Nanobody variants against bacterial large ribosomal subunit protein uL5

Target, uL5: MSRLKDKYLNEMVPKMQEEFGIKNVLAAPKLSKVVINVGIGDAKDNSAVIEEITKNLAVLSGQKPKVAKAKKSISGFKLSKGQPVGVVVTLHGERMYNFLDKLVSVVLPKVRDFRGLSTQSFDSQGNYSVGLKEQAIFPEVSFQGPTVGGRIRGMEISLVTTAKDKEQSKRLLELLGVPFKKD

Starting nanobody, numbered sequentially along the chain: ELQLVESGGGLVQAGGSLTVSCAASGRTYLIPMMAWSRQAPGKERELVAGISQGGSTKYADTVKGRFTISRDNAKNTLYLQMNSLKPEDTAMYYCAALGLEEKDLDEADEYWGQGTQVTVSG

Co-folded model of the target and the binder:
Amino acid sequence: MSRLKDKYLNEMVPKMQEEFGIKNVLAAPKLSKVVINVGIGDAKDNSAVIEEITKNLAVLSGQKPKVAKAKKSISGFKLSKGQPVGVVVTLHGERMYNFLDKLVSVVLPKVRDFRGLSTQSFDSQGNYSVGLKEQAIFPEVSFQGPTVGGRIRGMEISLVTTAKDKEQSKRLLELLGVPFKKD
Amino acid sequence: ELQLVESGGGLVQAGGSLTVSCAASGRTYLIPMMAWSRQAPGKERELVAGISQGGSTKYADTVKGRFTISRDNAKNTLYLQMNSLKPEDTAMYYCAALGLEEKDLDEADEYWGQGTQVTVSG
């Protein structure tokens, strides 16, 4: 059992039940999944770059990602139906908790001039998004050597929760170790 | 549904500078690509600049060297810094995004803002 999953089940659920007046343990806010995305951009016709992005994301997440594709022809971006637009991985269970633990304990402390994460990146359903400018702050990626675009690629990380609102989501994520900016 | 709201348009003299921005909001979305397009009166909409979530950029030849696209993934905000503006840059500037919905994370669809007017005089 991962460290954060154990903490969630044994410490955080009872604490949040008390703090939010939640009677049913299954109604306590929880992290549902972690979704990681790297946009392909102008590399949509370059299979070597897409393969590199896919390999890097697989290594840092511990799971094979999939290529997200255009649902229909999209004239504004000059995309045909089925063309690649991003590389996406969705983490559940142990992989989800292990990735979050690495993110908050190893990766975020390496961010230059890190002062905490913004409290403005919650959506109306209690989900939270983290943008990272470089994948290379993950140790698994930084030792694979430089390739065109590989080191400078950013990523978007969505923390999907079952929280009802921002207040519950923020508290859940704080207890999981997410370092928010102070007011 | 993913919503895009542009701001920062206005009147500026030829040779001047202006920054337009676009705030993305809505359900939990992954946004692999964002772009600025523009439409002058009586003309077709044209791609001005695009940026991927990974940071790759693309520019129309007519704006290359003068315009800079950027995005703040943490704030889901897109920017277009426009320098050395010319009267032919006068247009309605639209924010566009390719969004992946939570349910269908393997398929992207296109979303548009309502536009912000940029007018270059002189």
């Amino acid at each position: 059992m991962s460290r954060l999953k154990d903490k969630y089940l044994n410490e955080m659920v009872p604490k949040m039940q008390e703090e939010f007046g939640i009677k049913n343990v299954l109604a306590a806010p929880k992290l549902s999944k972690v979704v990681i995305n790297v946009g392909i951009g102008d590399a949509k016709d370059n299979s070597a770059v897409i393969e590199e992005i896919t390999k890097n994301l697989a290594v840092l997440s511990g799971q094979k990602p999939k290529v997200a594709k255009a649902k229909k022809s999209i004239s504004g971006f000059k995309l045909s139906k089925g063309q690649p637009v991003g590389v996406v991985v969705t983490l559940h269970g142990e992989r989800m908790y292990n990735f979050l633990d690495k993110l908050v304990s190893v990766v975020l402390p390496k961010v230059r001039d890190f002062r905490g994460l913004s409290t403005q990146s919650f959506d109306s359903q209690g989900n939270y998004s983290v943008g990272l400018k470089e994948q290379a702050i993950f140790p698994e990626v930084s030792f694979q050597g430089p390739t065109v675009g590989g080191r400078i690629r950013g990523m978007e990380i969505s923390l999907v929760t079952t929280a009802k609102d921002k207040e519950q989501s923020k508290r859940l994520l704080e207890l999981l170790g997410v370092p928010f900016k102070k007011d | 549904e993913l919503q895009l709201v542009e701001s920062g348009g206005g009147l500026v003299q030829a040779g001047g500078s202006l920054t337009v921005s676009c705030a993305a909001s809505g359900r939990t979305y992954l946004i692999p690509m964002m772009a600025w397009s523009r439409q002058a009166p009586g003309k077709e909409r044209e791609l001005v600049a695009g940026i991927s979530q990974g940071g790759s950029t693309k520019y129309a030849d007519t704006v290359k060297g003068r315009f800079t696209i950027s995005r703040d993934n943490a704030k889901n905000t897109l920017y277009l810094q426009m320098n050395s503006l010319k009267p032919e840059d006068t247009a309605m500037y639209y924010c566009a995004a390719l969004g992946l919905e939570e349910k269908d994370l393997d398929e992207a669809d296109e979303y548009w803002g309502q536009g912000t007017q940029v007018t270059v005089s002189g």

Every structure and binding outcome here is computed, not measured.

1. The starting nanobody is the first template, and the variant has glycine in place of Arg27, a CDR1 residue that only grazes the target's Asp123 and Gln125. With this change, the binder is predicted to grip the target worse, so the template stays. The variant cannot be placed reliably on uL5. Such light contacts hardly explain that, though glycine may loosen the loop, and a positive charge near Asp123 may help.

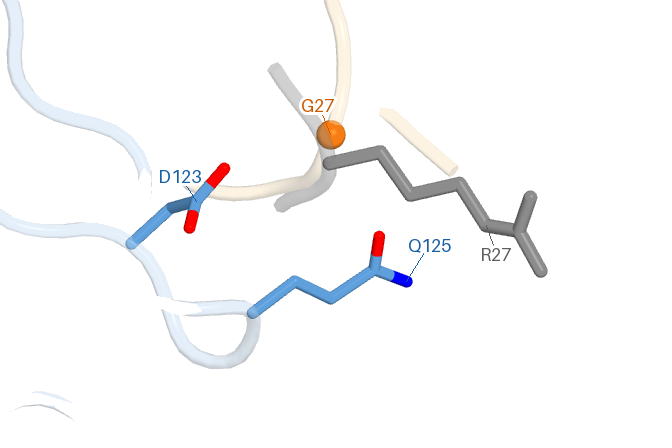
Glycine in place of Arg27, overlaid on the template's pose near target Asp123 and Gln125, with the old side chain gray, the new residue orange and the target blue. Only one of the repeated predictions is pictured each time, with dashes for its possible hydrogen bonds; only those that persist from model to model count as bonds in the text.

2. Next is glycine in place of Leu30, which lies in CDR1 against the target's Val35, Asn37, Val88 and Glu156. The change improves predicted binding and enters the template. Gly30 just brushes target Asn37, Glu156 and Ser158, but elsewhere binder Arg71 gains a salt bridge to Glu156 and binder Arg27 settles against target Gln125. In CDR3, Leu100 shifts from target Ala68 to Asn37, and Glu102 loses its salt bridge to target Lys33. The leucine probably crowds the target's strands, preventing a better overall fit.

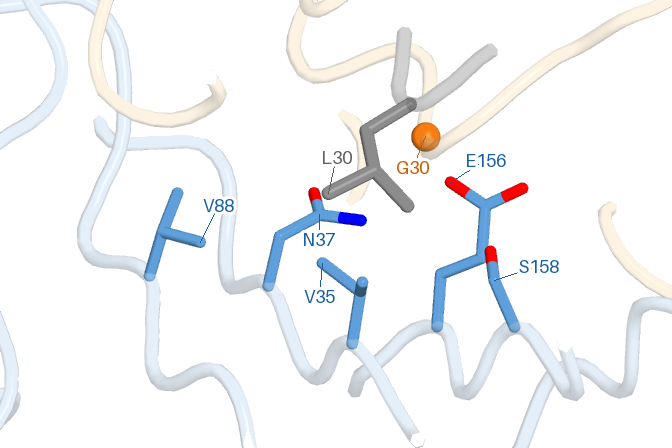
Glycine in place of Leu30, with target Val35, Asn37, Val88, Glu156 and Ser158.

3. This variant has tyrosine in place of Glu102, a CDR3 residue now in marginal contact with the target's Lys33. In the prediction, the change appears to impair binding, and it is dropped. No dependable binding arrangement emerges, so the cause is uncertain, but the glutamate may still offer some attraction to the lysine.

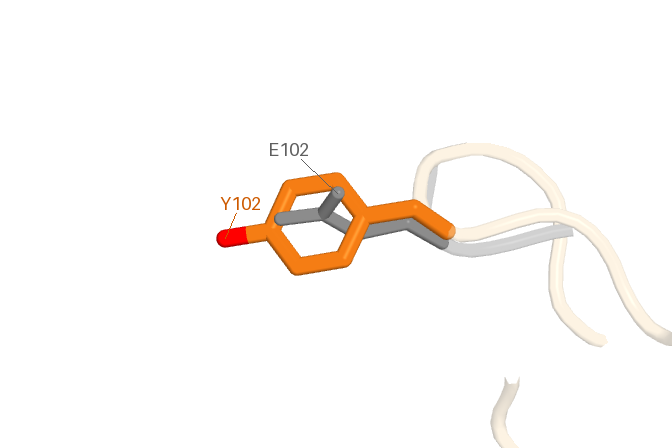
Tyrosine in place of Glu102, with no target residue near enough to be drawn.

4. Alanine goes in place of Asp106, which rests on the target's Lys66 and makes a backbone-to-backbone hydrogen bond from CDR3 to its Lys69. Owing to this change, the modelled complex strengthens, and Ala106 is carried forward. Both contacts survive, while binder Leu105 moves from target Lys33 to Val35. The carboxylate seems unnecessary despite the nearby lysines, and a small neutral residue may let the loop sit more comfortably.

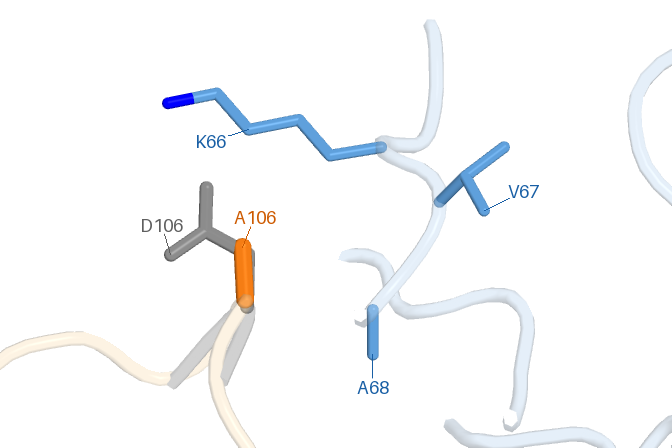
Alanine in place of Asp106, beside target Lys66, Val67 and Ala68.

5. Here isoleucine stands in place of Gly30, which lightly touches the target's Asn37, Glu156 and Ser158. After this change, the binder is expected to bind far more loosely, so glycine stays. The prediction finds no trustworthy placement for the variant. Together with the leucine result, this suggests that there is little room for bulk where CDR1 crosses the target's strands.

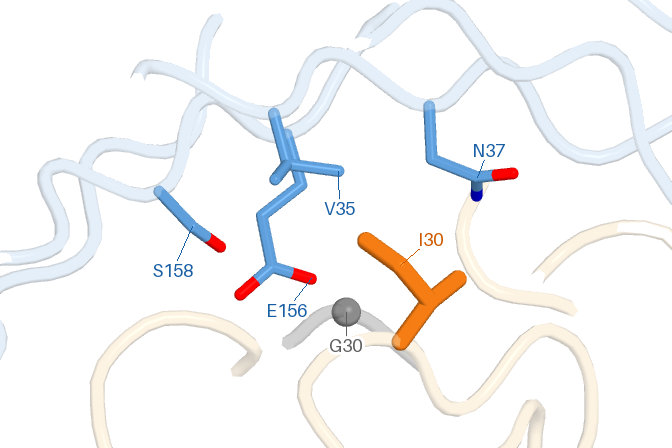
Isoleucine in place of Gly30, with target Val35, Asn37, Glu156 and Ser158.

6. The change is aspartate in place of Leu100, a CDR3 residue nestled against the target's Asn37 and Val88. With aspartate, the binder is predicted to grip far worse, and the template keeps leucine. The variant has no reliable docked structure from which to read contacts. A likely reason is that a short, charged side chain gives up the nonpolar contact with Val88 and is costly to shield from water.

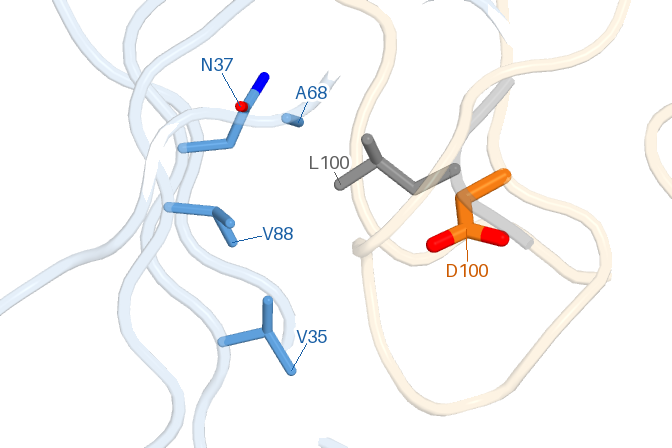
Aspartate in place of Leu100, with target Val35, Asn37, Ala68 and Val88.

7. This variant carries leucine in place of Pro32, which skims the target's Asn37, Gly39 and Val85 from CDR1. The change greatly improves predicted binding and joins the template. Leu32 sits against Val85, and the loop's contacts reorganize: binder Thr28 meets target Asp123, and binder Tyr29 meets target Asn127 and Ser158. In exchange, binder Arg27 eases off target Gln125, and binder Tyr29 and Ile31 lose backbone hydrogen bonds to target Ser158 and Glu156. Both the longer nonpolar reach and release from proline's backbone constraint could contribute.

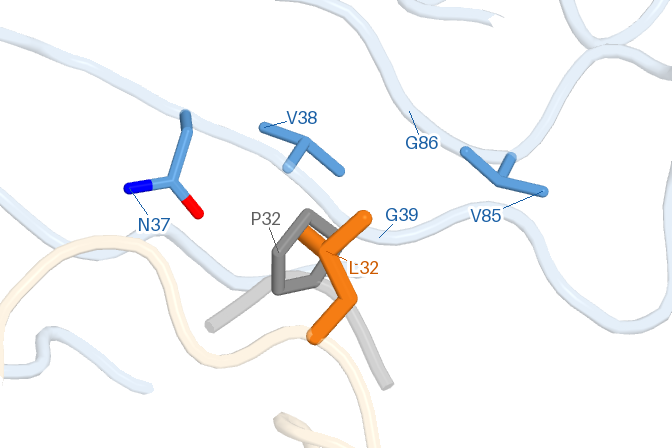
Leucine in place of Pro32, among target Asn37, Val38, Gly39, Val85 and Gly86.

8. Glutamate in place of Arg27 reverses a charge that sits just within reach of the target's Asp123 and Gln125. This appears to impair binding in the model, and arginine is retained. Glu27 leans on Gln125, the backbone bonds from binder Tyr29 and Ile31 return, and binder Asp109 meets target Lys71. However, the packing that binder Thr28 and Tyr29 gain in variant 7 disappears. Repulsion from Asp123 may displace the loop, and a useful positive charge here would also fit the glycine result.

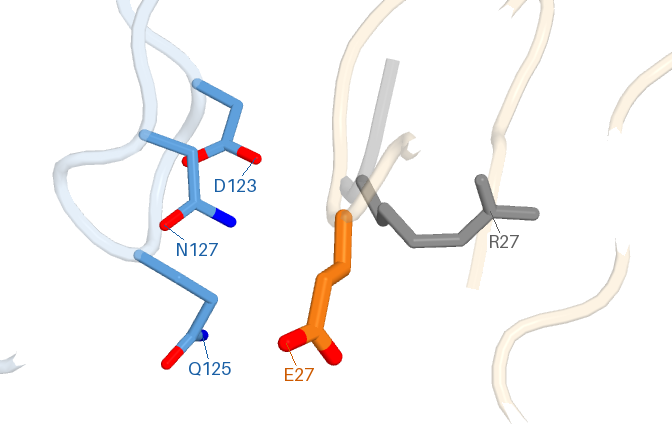
Glutamate in place of Arg27, near target Asp123, Gln125 and Asn127.

9. Two changes come together: asparagine in place of Gln53 in CDR2, and asparagine in place of Asp109 in CDR3. Gln53 hydrogen-bonds to the target's Asn37 and Gly39 backbone, while Asp109 forms a salt bridge with its Lys72. Owing to the pair, the predicted complex weakens, and neither is kept. Asn53 preserves both hydrogen bonds and adds contact with target Val38, whereas Asn109 only grazes target Lys72 and Ile74. This variant alone cannot separate the shorter amide from the lost charge.

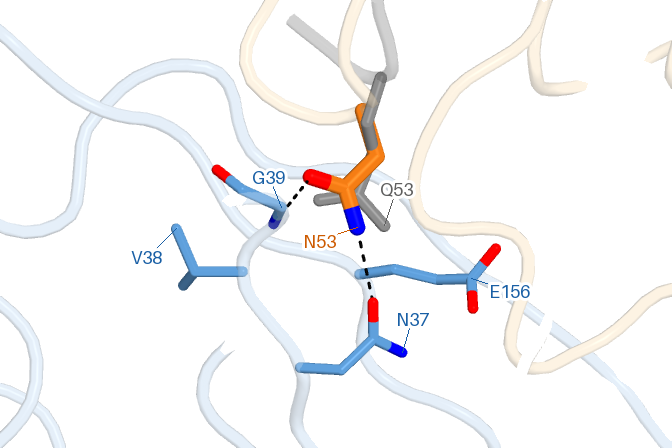
Asparagine in place of Gln53, with target Asn37, Val38, Gly39 and Glu156.

10. Now asparagine in place of Asp109, the salt-bridge partner of target Lys72, is tried alone. After this change, the binder is predicted to bind much as before, and the template is unchanged. Asn109 makes only glancing contact with target Lys71, Lys72 and Ile74. The bridge therefore seems dispensable, which points to position 53, alone or in combination, as the trouble in variant 9. Glutamine's extra length may let it hydrogen-bond with less strain.

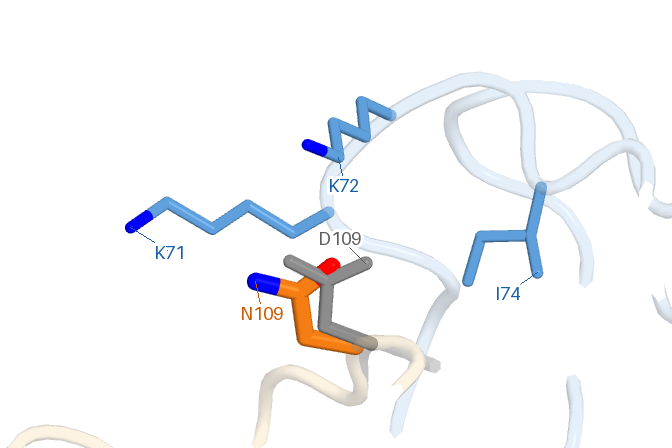
Asparagine in place of Asp109, beside target Lys71, Lys72 and Ile74.

11. This variant has phenylalanine in place of Gly54 in CDR2 and tyrosine in place of Glu101 in CDR3. Gly54 has no consistent partner, while Glu101 lies against the target's Lys71 and forms a salt bridge with it. With both changes, the binder is predicted to grip better, and both enter the template. Phe54 covers target Gly154 and Met155, and Tyr101 stays against Lys71 without the charge pairing. The added aromatic packing is a plausible cause, but neither change is tested alone.

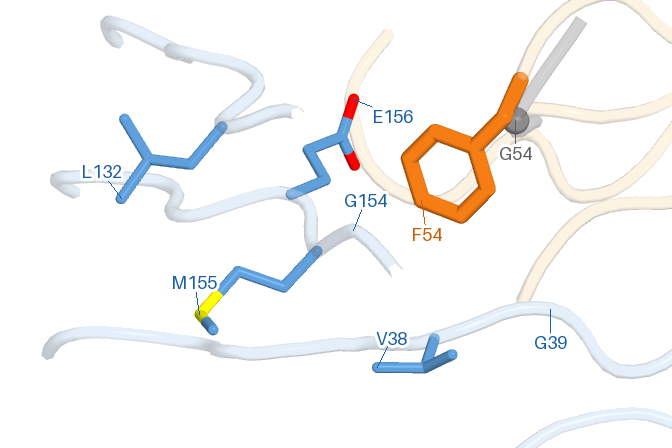
Phenylalanine in place of Gly54, with target residues including Leu132, Gly154 and Met155.

12. Threonine in place of Tyr29 is paired with methionine in place of Leu105. In CDR1, Tyr29 spans the target's Val35, Asn127, Ser158 and Val160, and from CDR3, Leu105 also touches Val35. The pair weakens predicted binding and is set aside. Met105 keeps the Val35 contact, but Thr29 reaches only Ser158, and binder Thr28 loses its packing and backbone hydrogen bond with target Asp123. Losing the broad ring looks the likelier cause, although methionine may contribute.

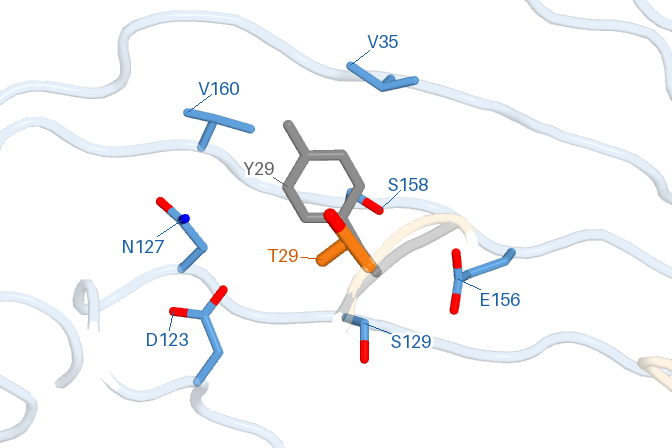
Threonine in place of Tyr29, with target residues including Val35, Asn127, Ser158 and Val160.

13. Phenylalanine goes in place of Ala96, which contacts the target's Phe77 from the base of CDR3. The change appears to have essentially no effect on computed binding, so alanine stays. Phe96 touches both target Ile74 and Phe77, binder Leu47 also reaches Phe77, and binder Glu110 gains a salt bridge to target Lys72. Binder Leu98, however, loses its hold on Phe77. The larger residue seems mainly to redistribute packing around a ring that is already well accommodated.

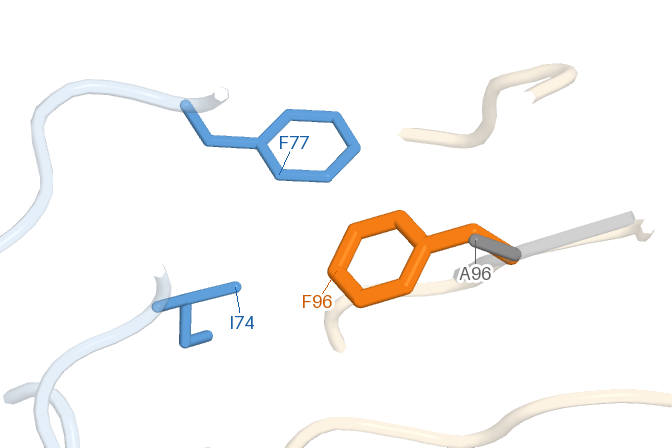
Phenylalanine in place of Ala96, beside target Ile74 and Phe77.

14. Here lysine in place of Leu32 accompanies leucine in place of Asp109. Leu32 rests on the target's Val85, while Asp109 touches its Lys71 and pairs with its Lys72. After these changes, the binder is expected to bind far more loosely, and the template stands. Lys32 trades Val85 for hydrogen bonds to the target's Asn37 and Val38 backbone. Leu109 keeps Lys71 but loses the bridge, and binder Leu98 gains target Ile74. Since the bridge seems expendable in variant 10, a charge at nonpolar position 32 is the main suspect, though Leu109 is not tested separately.

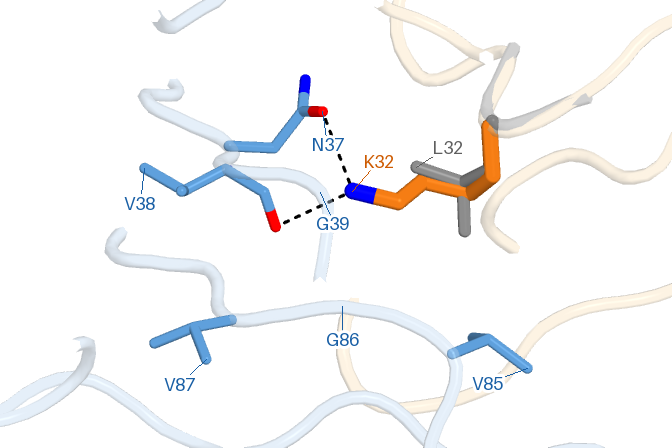
Lysine in place of Leu32, with target residues including Asn37, Val38 and Val85.

15. The changes are proline in place of Gly30 and glycine in place of Ser56. Gly30 now makes a backbone hydrogen bond to the target's Glu156, and Ser56 in CDR2 just brushes target Arg151. Owing to the pair, the modelled complex weakens greatly, and both are dropped. Pro30 presses on target Asn37 without that bond, and Gly56 has no lasting contact. Binder Tyr29 leaves target Asn127 and Ser158, while binder Ala74 gains a backbone bond to target Ser121. Proline adds bulk and has no backbone NH to donate, making it the probable cause, though the changes are not separated.

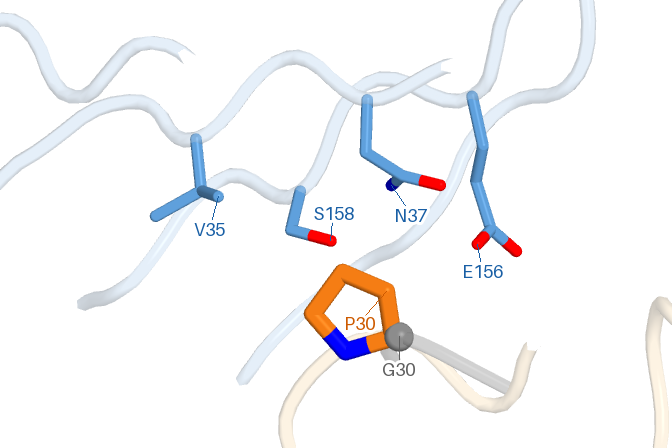
Proline in place of Gly30, with target Val35, Asn37, Glu156 and Ser158.

16. This variant has valine in place of Ala108, a CDR3 residue whose backbone hydrogen-bonds to the backbone of target Lys69 and Lys71. With valine, the binder is predicted to grip about the same, so the template keeps alanine. Val108 retains both bonds and adds packing against target Ala68, Lys69 and Val85. Binder Leu32 gains target Gly39, and binder Leu98 shifts from Val85 to target Ile74. The backbone pairing probably matters more here than extra side-chain contact.

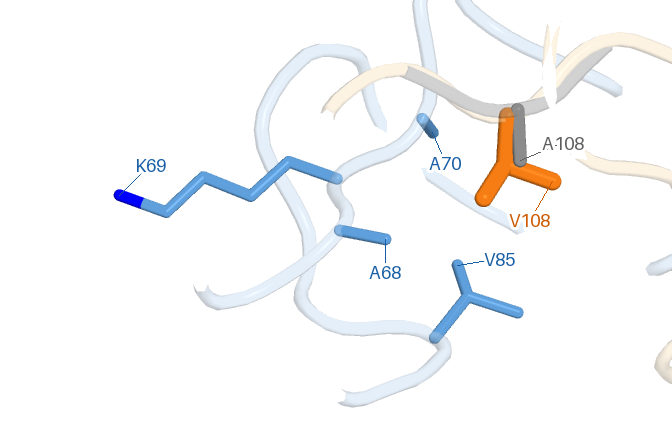
Valine in place of Ala108, with target Ala68, Lys69, Ala70 and Val85.

17. Arginine in place of Ala108 alters the same backbone partner of target Lys69 and Lys71. The change sharply weakens predicted binding and is not kept. Arg108 makes no stable contact, and binder Leu100, Tyr101 and Leu105 come away from target Asn37, Lys71 and Val35, respectively. Given that valine is tolerated, arginine's length, or its positive charge beside a lysine-rich stretch, likely dislodges this part of CDR3.

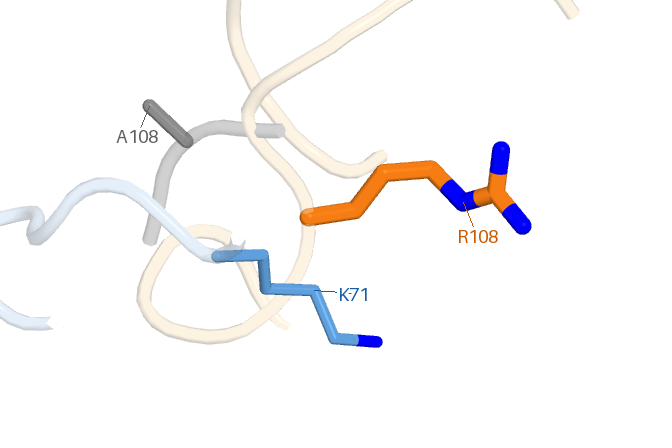
Arginine in place of Ala108 near target Lys71, with the template overlaid on the variant's pose.

18. Valine in place of Tyr29 comes with leucine in place of Phe54. Tyr29 lies across the target's Val35, Asn127, Ser158 and Val160, and Phe54 covers its Gly154 and Met155. In the prediction, the pair appears to impair binding severely, so both rings stay. Val29 holds only Val35, and Leu54 touches target Arg153 and Gly154. Binder Thr28 loses target Asp123, and the backbone bond to target Glu156 passes from binder Gly30 to Ile31. The smaller side chains probably cover these surfaces less well, although their separate shares are unknown.

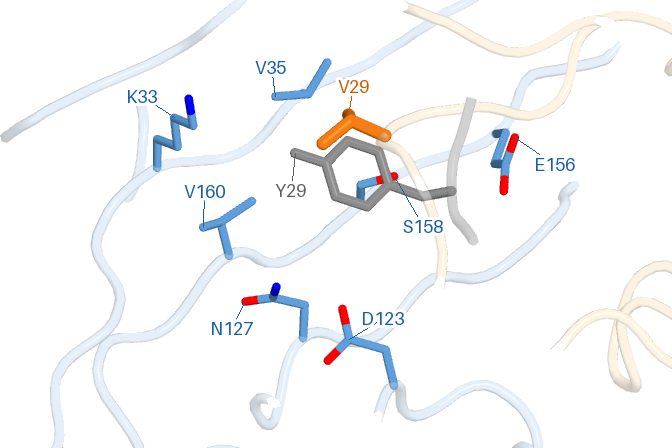
Valine in place of Tyr29, with target residues including Val35, Asp123, Asn127, Ser158 and Val160.

The best design of the series carries Gly30, Leu32, Phe54, Tyr101 and Ala106, and is predicted to bind far better than the starting nanobody.

Its sequence: ELQLVESGGGLVQAGGSLTVSCAASGRTYGILMMAWSRQAPGKERELVAGISQFGSTKYADTVKGRFTISRDNAKNTLYLQMNSLKPEDTAMYYCAALGLYEKDLAEADEYWGQGTQVTVSG

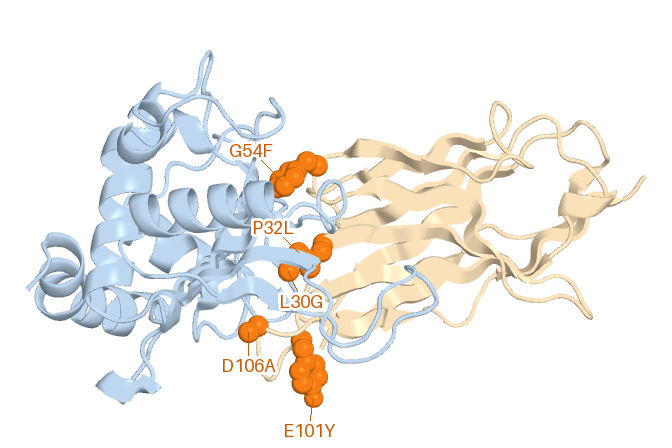
The whole final complex, with the target pale blue, the binder pale orange and the side chains that differ from the start as orange spheres.

Against uL5, the predictions favor a CDR1 that lies close to the target's strands. That means a broad aromatic residue at binder position 29 over target Val35, Asn127, Ser158 and Val160, glycine at 30 with its backbone bonded to target Glu156, and leucine at 32 against target Val85. Arginine is preferred at binder position 27 despite its light contacts. In CDR2, they favor glutamine at 53 for hydrogen bonds to target Asn37 and Gly39, and phenylalanine at 54 over target Gly154 and Met155, though the evidence for both comes from paired changes.

In CDR3, the favored design has leucine at 100, tyrosine at 101 (tested only alongside Phe54) and glutamate at 102. Small neutral residues suit 106 and 108, whose backbones pair with target Lys69 and Lys71. Binder Met33, Ala35, Ala96 and Leu98 surround target Phe77, where extra bulk at 96 brings no predicted gain, and the salt bridge from binder Asp109 appears optional.

On the binder, the predictions argue against bulk or proline at 30, glycine or glutamate at 27, aspartate at 100 and arginine at 108, and probably against lysine at 32 or smaller replacements for the rings at 29 and 54. Overall, they favor side chains that let the loops sit closely on the target over those that merely add contacts.